Designing a minibinder for a bacterial DUF4422 domain-containing protein

The target is a bacterial protein containing a DUF4422 domain, and the sequence used here may be just one domain of it.

Target sequence: MDGWDIITTPLNDVRRIGGFSNLKQHWDADEHLRLNDLRHMYDILCERHPDYKTDADAVLNGRTAAFCNMFIMRKEIFFEYNEWLFPLLDGFAMTTDFSKMDMQTTRAVGHLSERLLNIFIAHK

The binder is a 91-residue miniprotein that starts as: MKFIIKAYQLGNNRVLELTDEETGEVYKGVPIYPSQAQAGIYEETIEAGDEEVRDAIIEIFAEYQKEYLENEENVSKSPEDFLERLAEKLN

The two are predicted to dock like this:
Amino acid sequence: MDGWDIITTPLNDVRRIGGFSNLKQHWDADEHLRLNDLRHMYDILCERHPDYKTDADAVLNGRTAAFCNMFIMRKEIFFEYNEWLFPLLDGFAMTTDFSKMDMQTTRAVGHLSERLLNIFIAHK
Amino acid sequence: MKFIIKAYQLGNNRVLELTDEETGEVYKGVPIYPSQAQAGIYEETIEAGDEEVRDAIIEIFAEYQKEYLENEENVSKSPEDFLERLAEKLN
């Protein structure tokens, strides 16, 4: 049996779909997303996992991403991803003032997790 | 490959689990909406090579992404839809 580790949605190029130079600009253009949330998550990621900094920079300054948070992974990788992912999201949630967010802005955690998936895959 | 299907929510993600009963390899992922009454438990056996299964899943995810981008309400809502598409592509 020939193993496969990770499957995601096809990569999308933000320059082609919206004329954006990179994923940071794409994030910043969404009226319901706050650039500070992306920066905050980036800071948490780099503090807790310094070995991911190069991958985070490459993904966020790059043009392509797998969107929609659709994936299938071998179980061991799935557990590794969740063990890596959820403390980052918890750290973000515990240090973020949600009191001024509307309903669409509170969806930022899902959008952050989408970028974190791409960064995790890039590190593998 | 024999699939054991569970549906649950993890953050904003729905989770699907596939088990290769011959090797014991387990795969997890694919967003589905959680069942309000109970987790969907599905068991279906499909005999195919790993590369064929992988390629089929890639195609299904491309279909789901396209449907989602056209209308968020069109995102796949069940393990049955995933397994139905998988069976079609492997037959």

The site on the target comprises a strand from Phe71 to Arg74, the helix that follows, and loops bearing Trp4, Ile7 to Pro10, Asn12 and Ala66 to Met70. The binder's third strand pairs with the target's strand, while its first helix lies across the loops. All structures and binding effects here are computed, not measured. Each trial mutates the parent sequence, meaning the best binder up to that point.

How does binding shift, if at all, with Val30 to Gln, Asp50 to Lys and Arg54 to His? It is predicted to shift upward. On the binder's third strand, Gln30 keeps valine's backbone pairing and packing with target Phe71. In the helix, Lys50 trades a backbone hydrogen bond to target Trp4 for packing against it. His54 rests on target Trp4 and Ile7 as arginine did, and adds packing and a hydrogen bond at the backbone of target Gly3. A closer fit around this loop may help, but no mutation can take sole credit. All three enter the parent sequence.

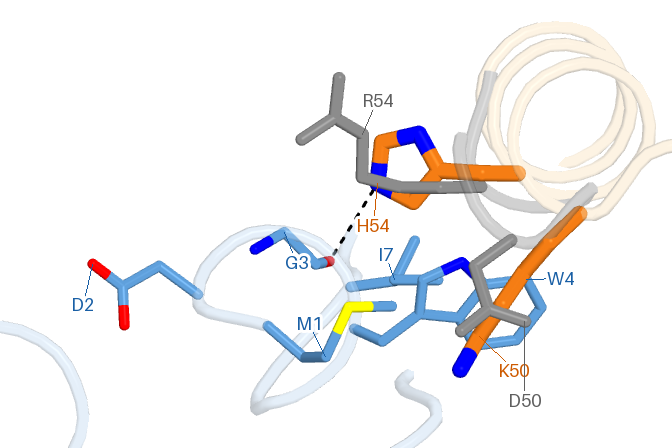
Arg54 to His and Asp50 to Lys near target Gly3, Trp4 and Ile7, with old side chains gray, new ones orange and target residues blue. The close-ups each come from a single predicted structure, whose polar contacts are dashed; the text counts only contacts that most of the models share.

Should Lys28 to Arg with Lys50 to Leu be considered a gain-of-binding variant? No, it is predicted to lose binding. In the third strand, Lys28 lies against target Lys75, Phe78 and Phe79, whereas arginine keeps only Phe78 and the backbone pairing with target Met73. Leu50 touches target Gly3 and Trp4, but binder Phe3, Leu18 and Val53 all lose Trp4. Thinner packing at either spot could be responsible.

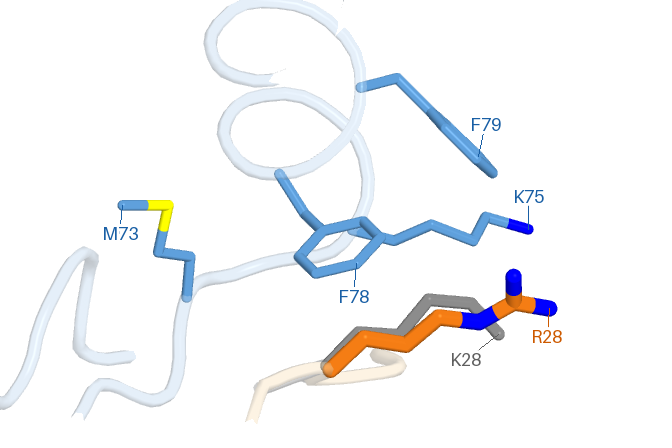
Lys28 to Arg beside target Met73, Lys75, Phe78 and Phe79.

How do Asn13 to Gln and Ile32 to Leu alter the interaction? The modelled interaction is enhanced. Asn13, in the second strand, has no steady target contact, but glutamine, one carbon longer, hydrogen bonds to target Asn82. In a binder loop, Leu32 only grazes target Met70, which isoleucine packed against. The new hydrogen bond is the likelier contributor, though it is not tested alone. Both mutations are carried forward.

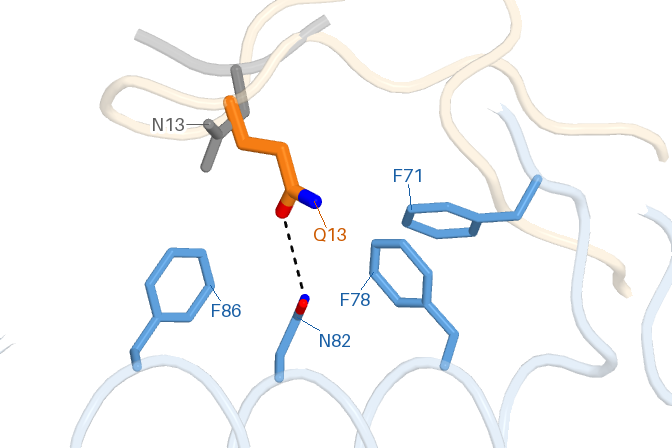
Asn13 to Gln near target Phe78, Asn82 and Phe86.

Which way, if any, does binding move with Tyr27 to Ile and His54 to Leu? It moves sharply downward in the prediction. The third strand's Tyr27 spans target Trp4, Met73 and Arg74, while the smaller isoleucine reaches Trp4 and Ile72. Leu54 still packs on the target loop but cannot make histidine's hydrogen bond to Gly3. Binder Phe3, Lys50 and Val53 also lose target Trp4, suggesting that the cluster around it loosens.

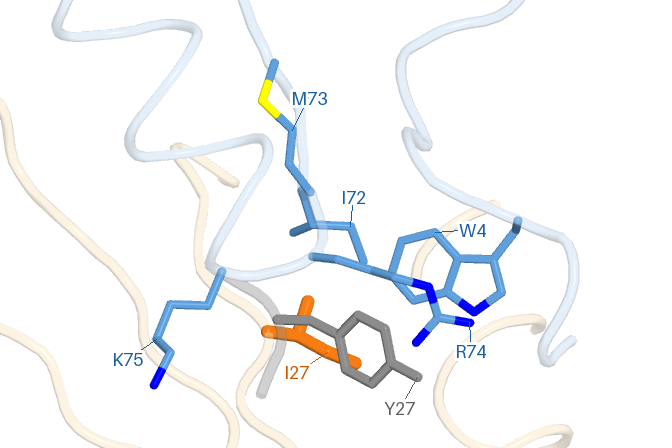
Tyr27 to Ile among target Trp4, Ile72, Met73 and Arg74.

Is Gly29 to Arg with Lys50 to Arg a gain-of-binding variant? No, the predicted loss is large. No reliable bound arrangement emerges, so the new contacts are unknown. In the parent sequence, Gly29 sits within the pairing strand, just brushing target Phe71, Ile72 and Phe78. A long, charged side chain may be hard to fit there, although replacing Lys50 beside target Trp4 could also matter.

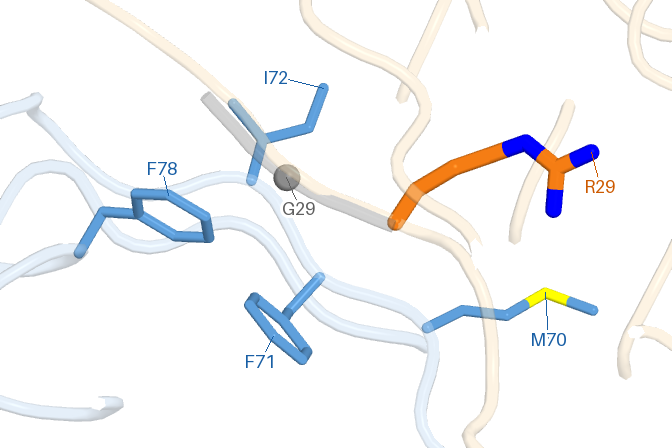
Gly29 to Arg near target Phe71, Ile72 and Phe78.

What does Gln65 to Glu do to the interaction? The computed interaction is diminished. From the binder's helix, Gln65 hydrogen bonds to target Thr9 and Asn12 and to the backbone of Pro10 and Phe67. Glutamate retains only the Asn12 bond and packing on target Cys68. It has a similar shape but lacks the amide's hydrogen bond donor, which probably explains the loss.

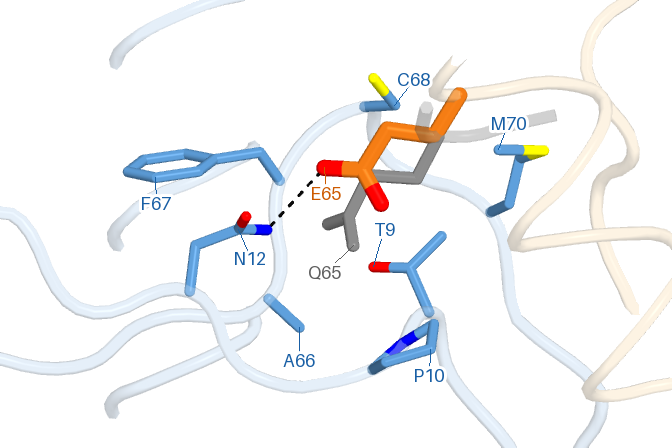
Gln65 to Glu among target Thr9, Pro10, Asn12 and Phe67.

Does binding shift with Gln65 to Phe? It is expected to shift downward. The ring packs against target Asn12, Phe67 and Cys68 but gives up all of glutamine's hydrogen bonds. Together with the glutamate result, this suggests that the spot favors a side chain able to both donate and accept them.

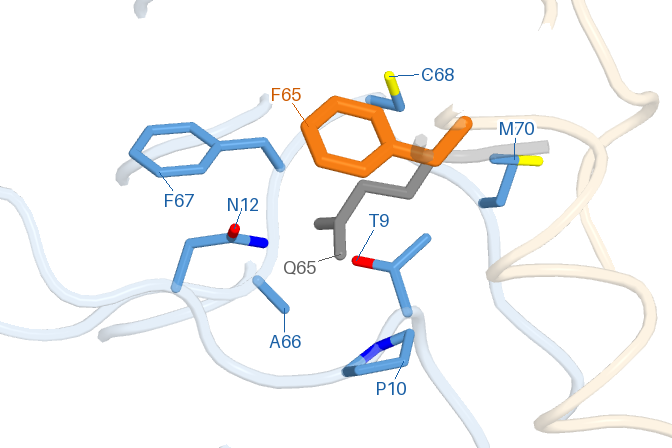
Gln65 to Phe beside target Asn12, Phe67 and Cys68.

Should Ala62 to Glu count as a gain of binding? No, predicted binding is about the same. Both residues pack from the helix onto target Pro10. Binder Gln65, Tyr68 and Leu69 gain packing on target Phe67, while Gln65 loses target Cys68 and binder Gln30 loses a hydrogen bond to the backbone of target Asn69. These changes may cancel out, and alanine stays.

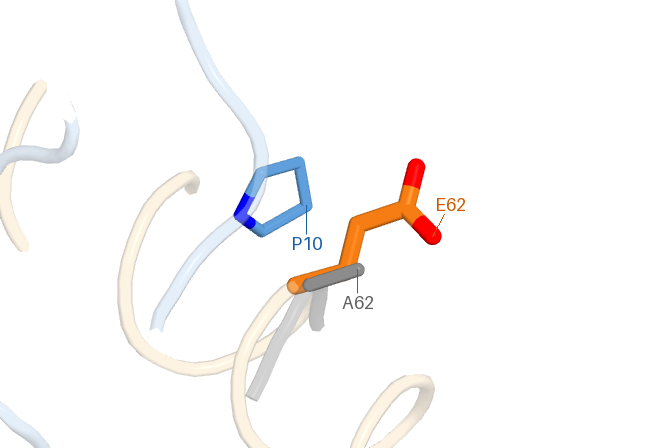
Ala62 to Glu next to target Pro10.

How do Phe3 to Glu, Leu18 to Ala and Val26 to Glu affect the interaction? It is predicted to be greatly diminished, and the binder has no dependable placement on the target. In the parent sequence, these residues, one per strand, pack on target Trp4, Ile72 and Lys75 respectively, with Val26 also pairing backbones with Lys75. Replacing hydrophobic side chains with charged or tiny ones could damage both the interface and the binder's sheet, but their shares cannot be separated.

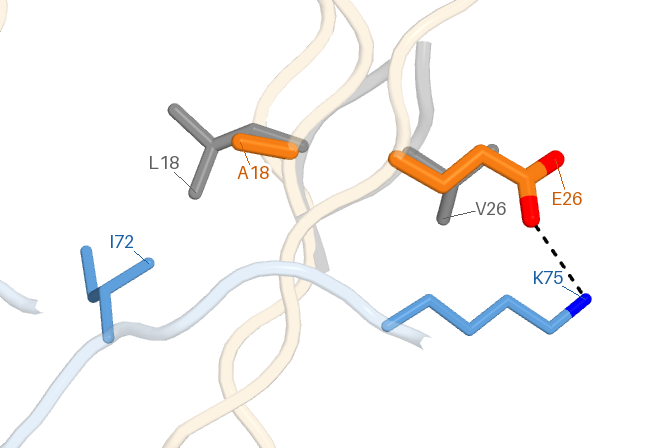
Val26 to Glu and Leu18 to Ala near target Lys75 and Ile72.

What shift, if any, comes with Phe3 to Lys and Ala62 to Met? Modelled binding falls steeply. Phe3 packs on target Trp4, but lysine finds no lasting contact. Met62 still touches target Pro10, yet binder Gln65 loses target Thr9, and binder His54 loses its bond to target Gly3. Since position 62 tolerates glutamate, suspicion leans toward the lost aromatic ring, though methionine is not cleared.

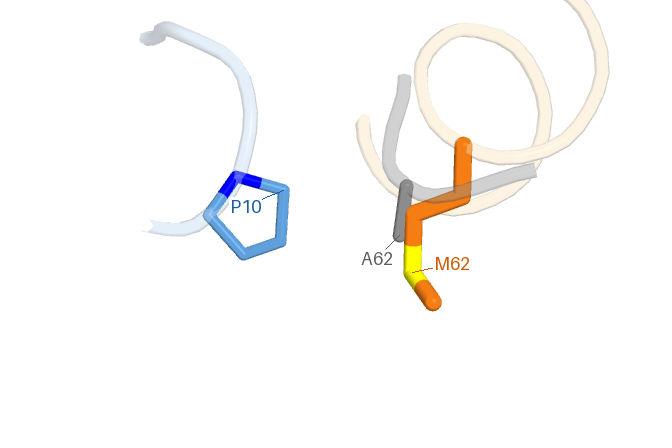
Ala62 to Met next to target Pro10.

Does Gly29 to Leu with His54 to Trp make a gain-of-binding variant? No, binding is predicted to weaken. Both larger residues pack on target Ile72, but Trp54 gives up histidine's contacts with target Gly3 and Trp4, keeping Ile7. Binder Phe3 also loses target Trp4, and binder Lys28 loses target Phe79. The added bulk appears to displace useful contacts.

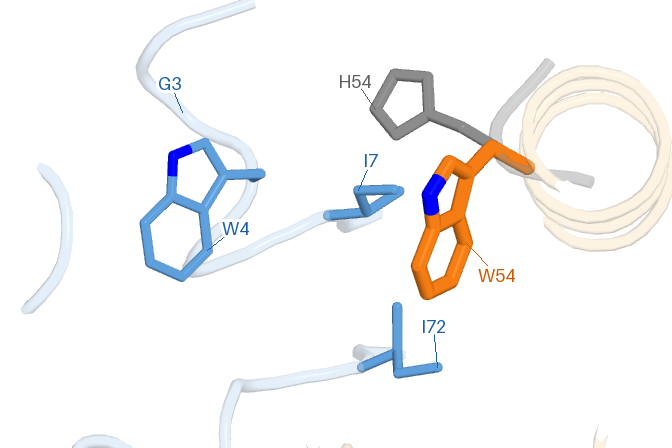
His54 to Trp near target Gly3, Trp4, Ile7 and Ile72.

How does Asp20 to Glu alter the interaction? It is enhanced, according to the prediction. Neither residue, in the binder's second strand, touches the target steadily, so the contacts do not explain the gain. Glu20 joins the parent sequence.

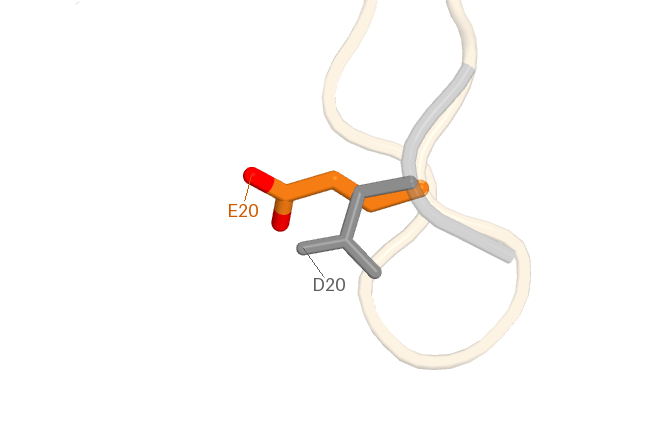
Asp20 to Glu, with no target residue close enough to be drawn.

Is there any shift in binding with Leu69 to Phe? Essentially none is predicted. Leu69, in the binder's helix, skims target Asn12 and Phe67, and phenylalanine packs against both. More contact at this edge seems to add little, so leucine remains.

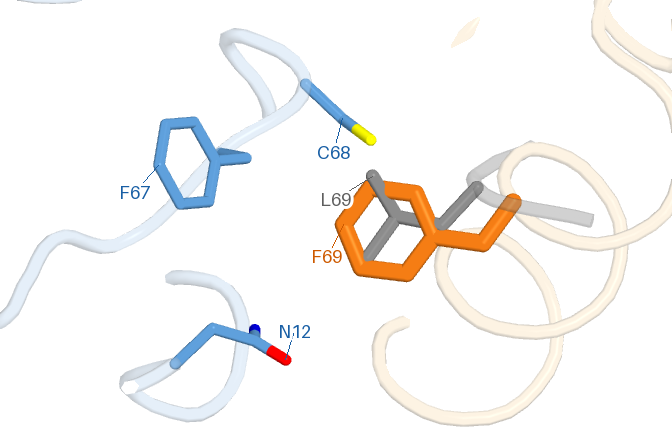
Leu69 to Phe beside target Asn12 and Phe67.

Should Glu25 to Phe be regarded as gaining binding? No, it loses binding in the model. Glu25, in the third strand, forms a salt bridge with target Arg74, whereas the uncharged ring merely brushes target Asp2. Binder His54 also loses target Gly3, and binder Val53 loses target Trp4. The missing charge pair and this loosening plausibly account for the decline.

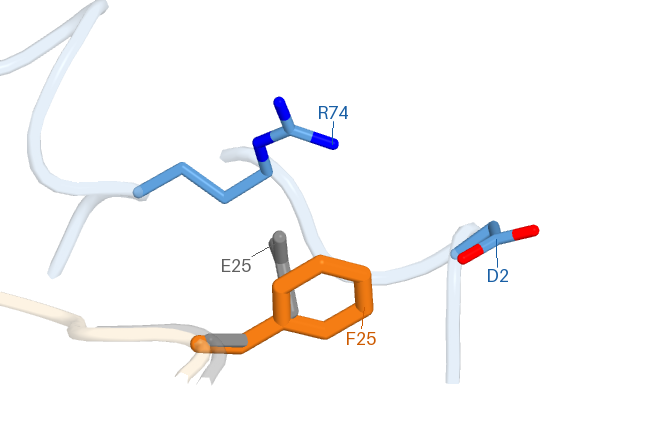
Glu25 to Phe near target Asp2 and Arg74.

What happens to the interaction with Glu25 to Phe and Gln30 to Val together? The computed interaction is greatly diminished. Phe25 now packs on target Gly3 and Arg74, still without a salt bridge. Val30 keeps the contacts with target Phe71 but lacks glutamine's hydrogen bond to the backbone of target Asn69, and binder Gln13 loses target Phe78 and Asn82. The drop exceeds that for Phe25 alone, suggesting that Gln30 contributes in its own right.

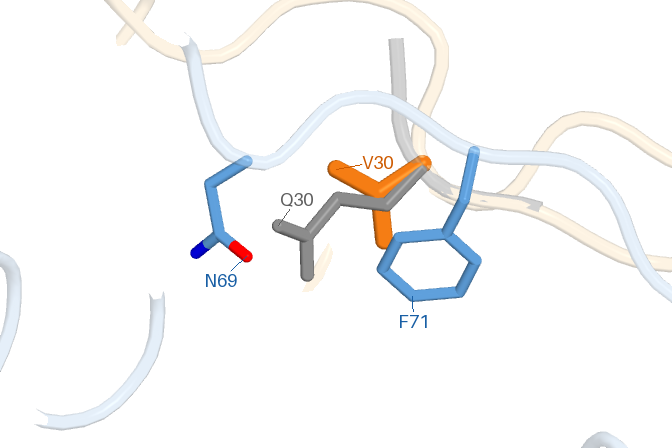
Gln30 to Val beside target Asn69 and Phe71.

How does binding respond to Lys50 to Met and Leu69 to Lys? It is predicted to shift far downward. Met50 keeps packing on target Trp4 and adds a backbone hydrogen bond to it, while Lys69 retains only a faint touch on target Asn12. Nearby, binder Gln65 loses its bond to target Pro10, and binder Tyr68 loses target Cys68. That end of the helix may be disturbed, though these modest changes do not fully explain so large a fall.

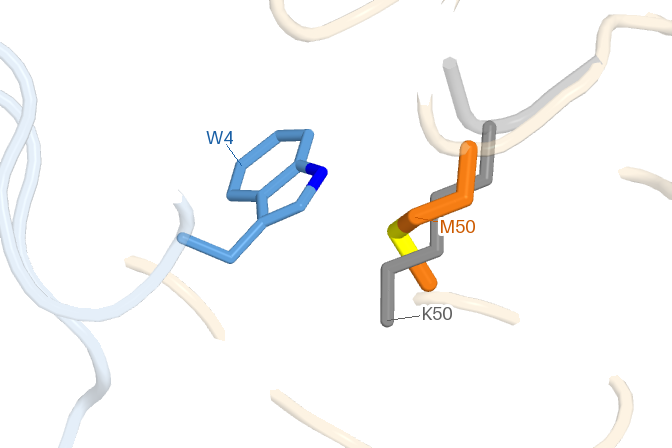
Lys50 to Met against target Trp4.

The best design overall carries Asn13 to Gln, Asp20 to Glu, Val30 to Gln, Ile32 to Leu, Asp50 to Lys and Arg54 to His. It is predicted to bind far better than the starting design, through a confidently modelled interface.

Final sequence: MKFIIKAYQLGNQRVLELTEEETGEVYKGQPLYPSQAQAGIYEETIEAGKEEVHDAIIEIFAEYQKEYLENEENVSKSPEDFLERLAEKLN

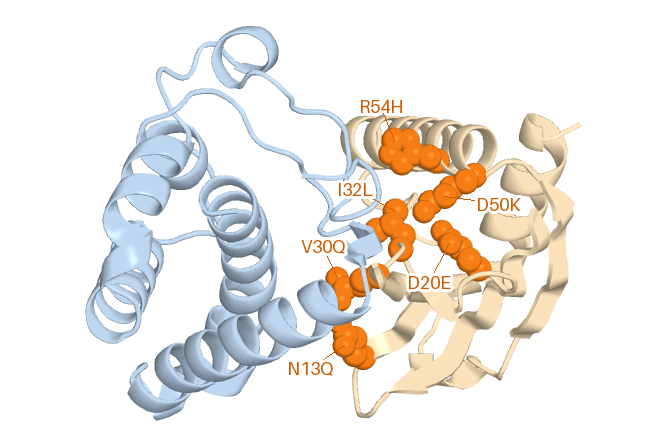
The whole final complex, with the target pale blue, the binder pale orange and side chains that differ from the start as orange spheres.

For this target, the predictions favor a binder strand whose Val26, Lys28 and Gln30 pair backbones with target Lys75, Met73 and Phe71. They favor enclosing target Trp4 with the binder's aromatic Phe3 and Tyr27, nonpolar Val53 and Ile57, Lys50, and a His54 that also hydrogen bonds to target Gly3. The binder's Leu18 covers target Ile72, and its Phe61, never varied, spans target Ile7 to Thr9 and Met70 to Ile72.

Around this core, the predictions favor specific polar partners: binder Glu25 for target Arg74, and glutamines at binder positions 13, 30 and 65 for target Asn82, Asn69 and the loop around Thr9. Binder Glu20 is favored for no visible reason, while Glu62 and Phe69 are merely tolerated. The main thing to avoid is trading these hydrogen bonds or the salt bridge for hydrophobic bulk. Enlarging Gly29, putting a charge in place of Phe3 and replacing Lys50 also look unfavorable, although each is seen only alongside other mutations.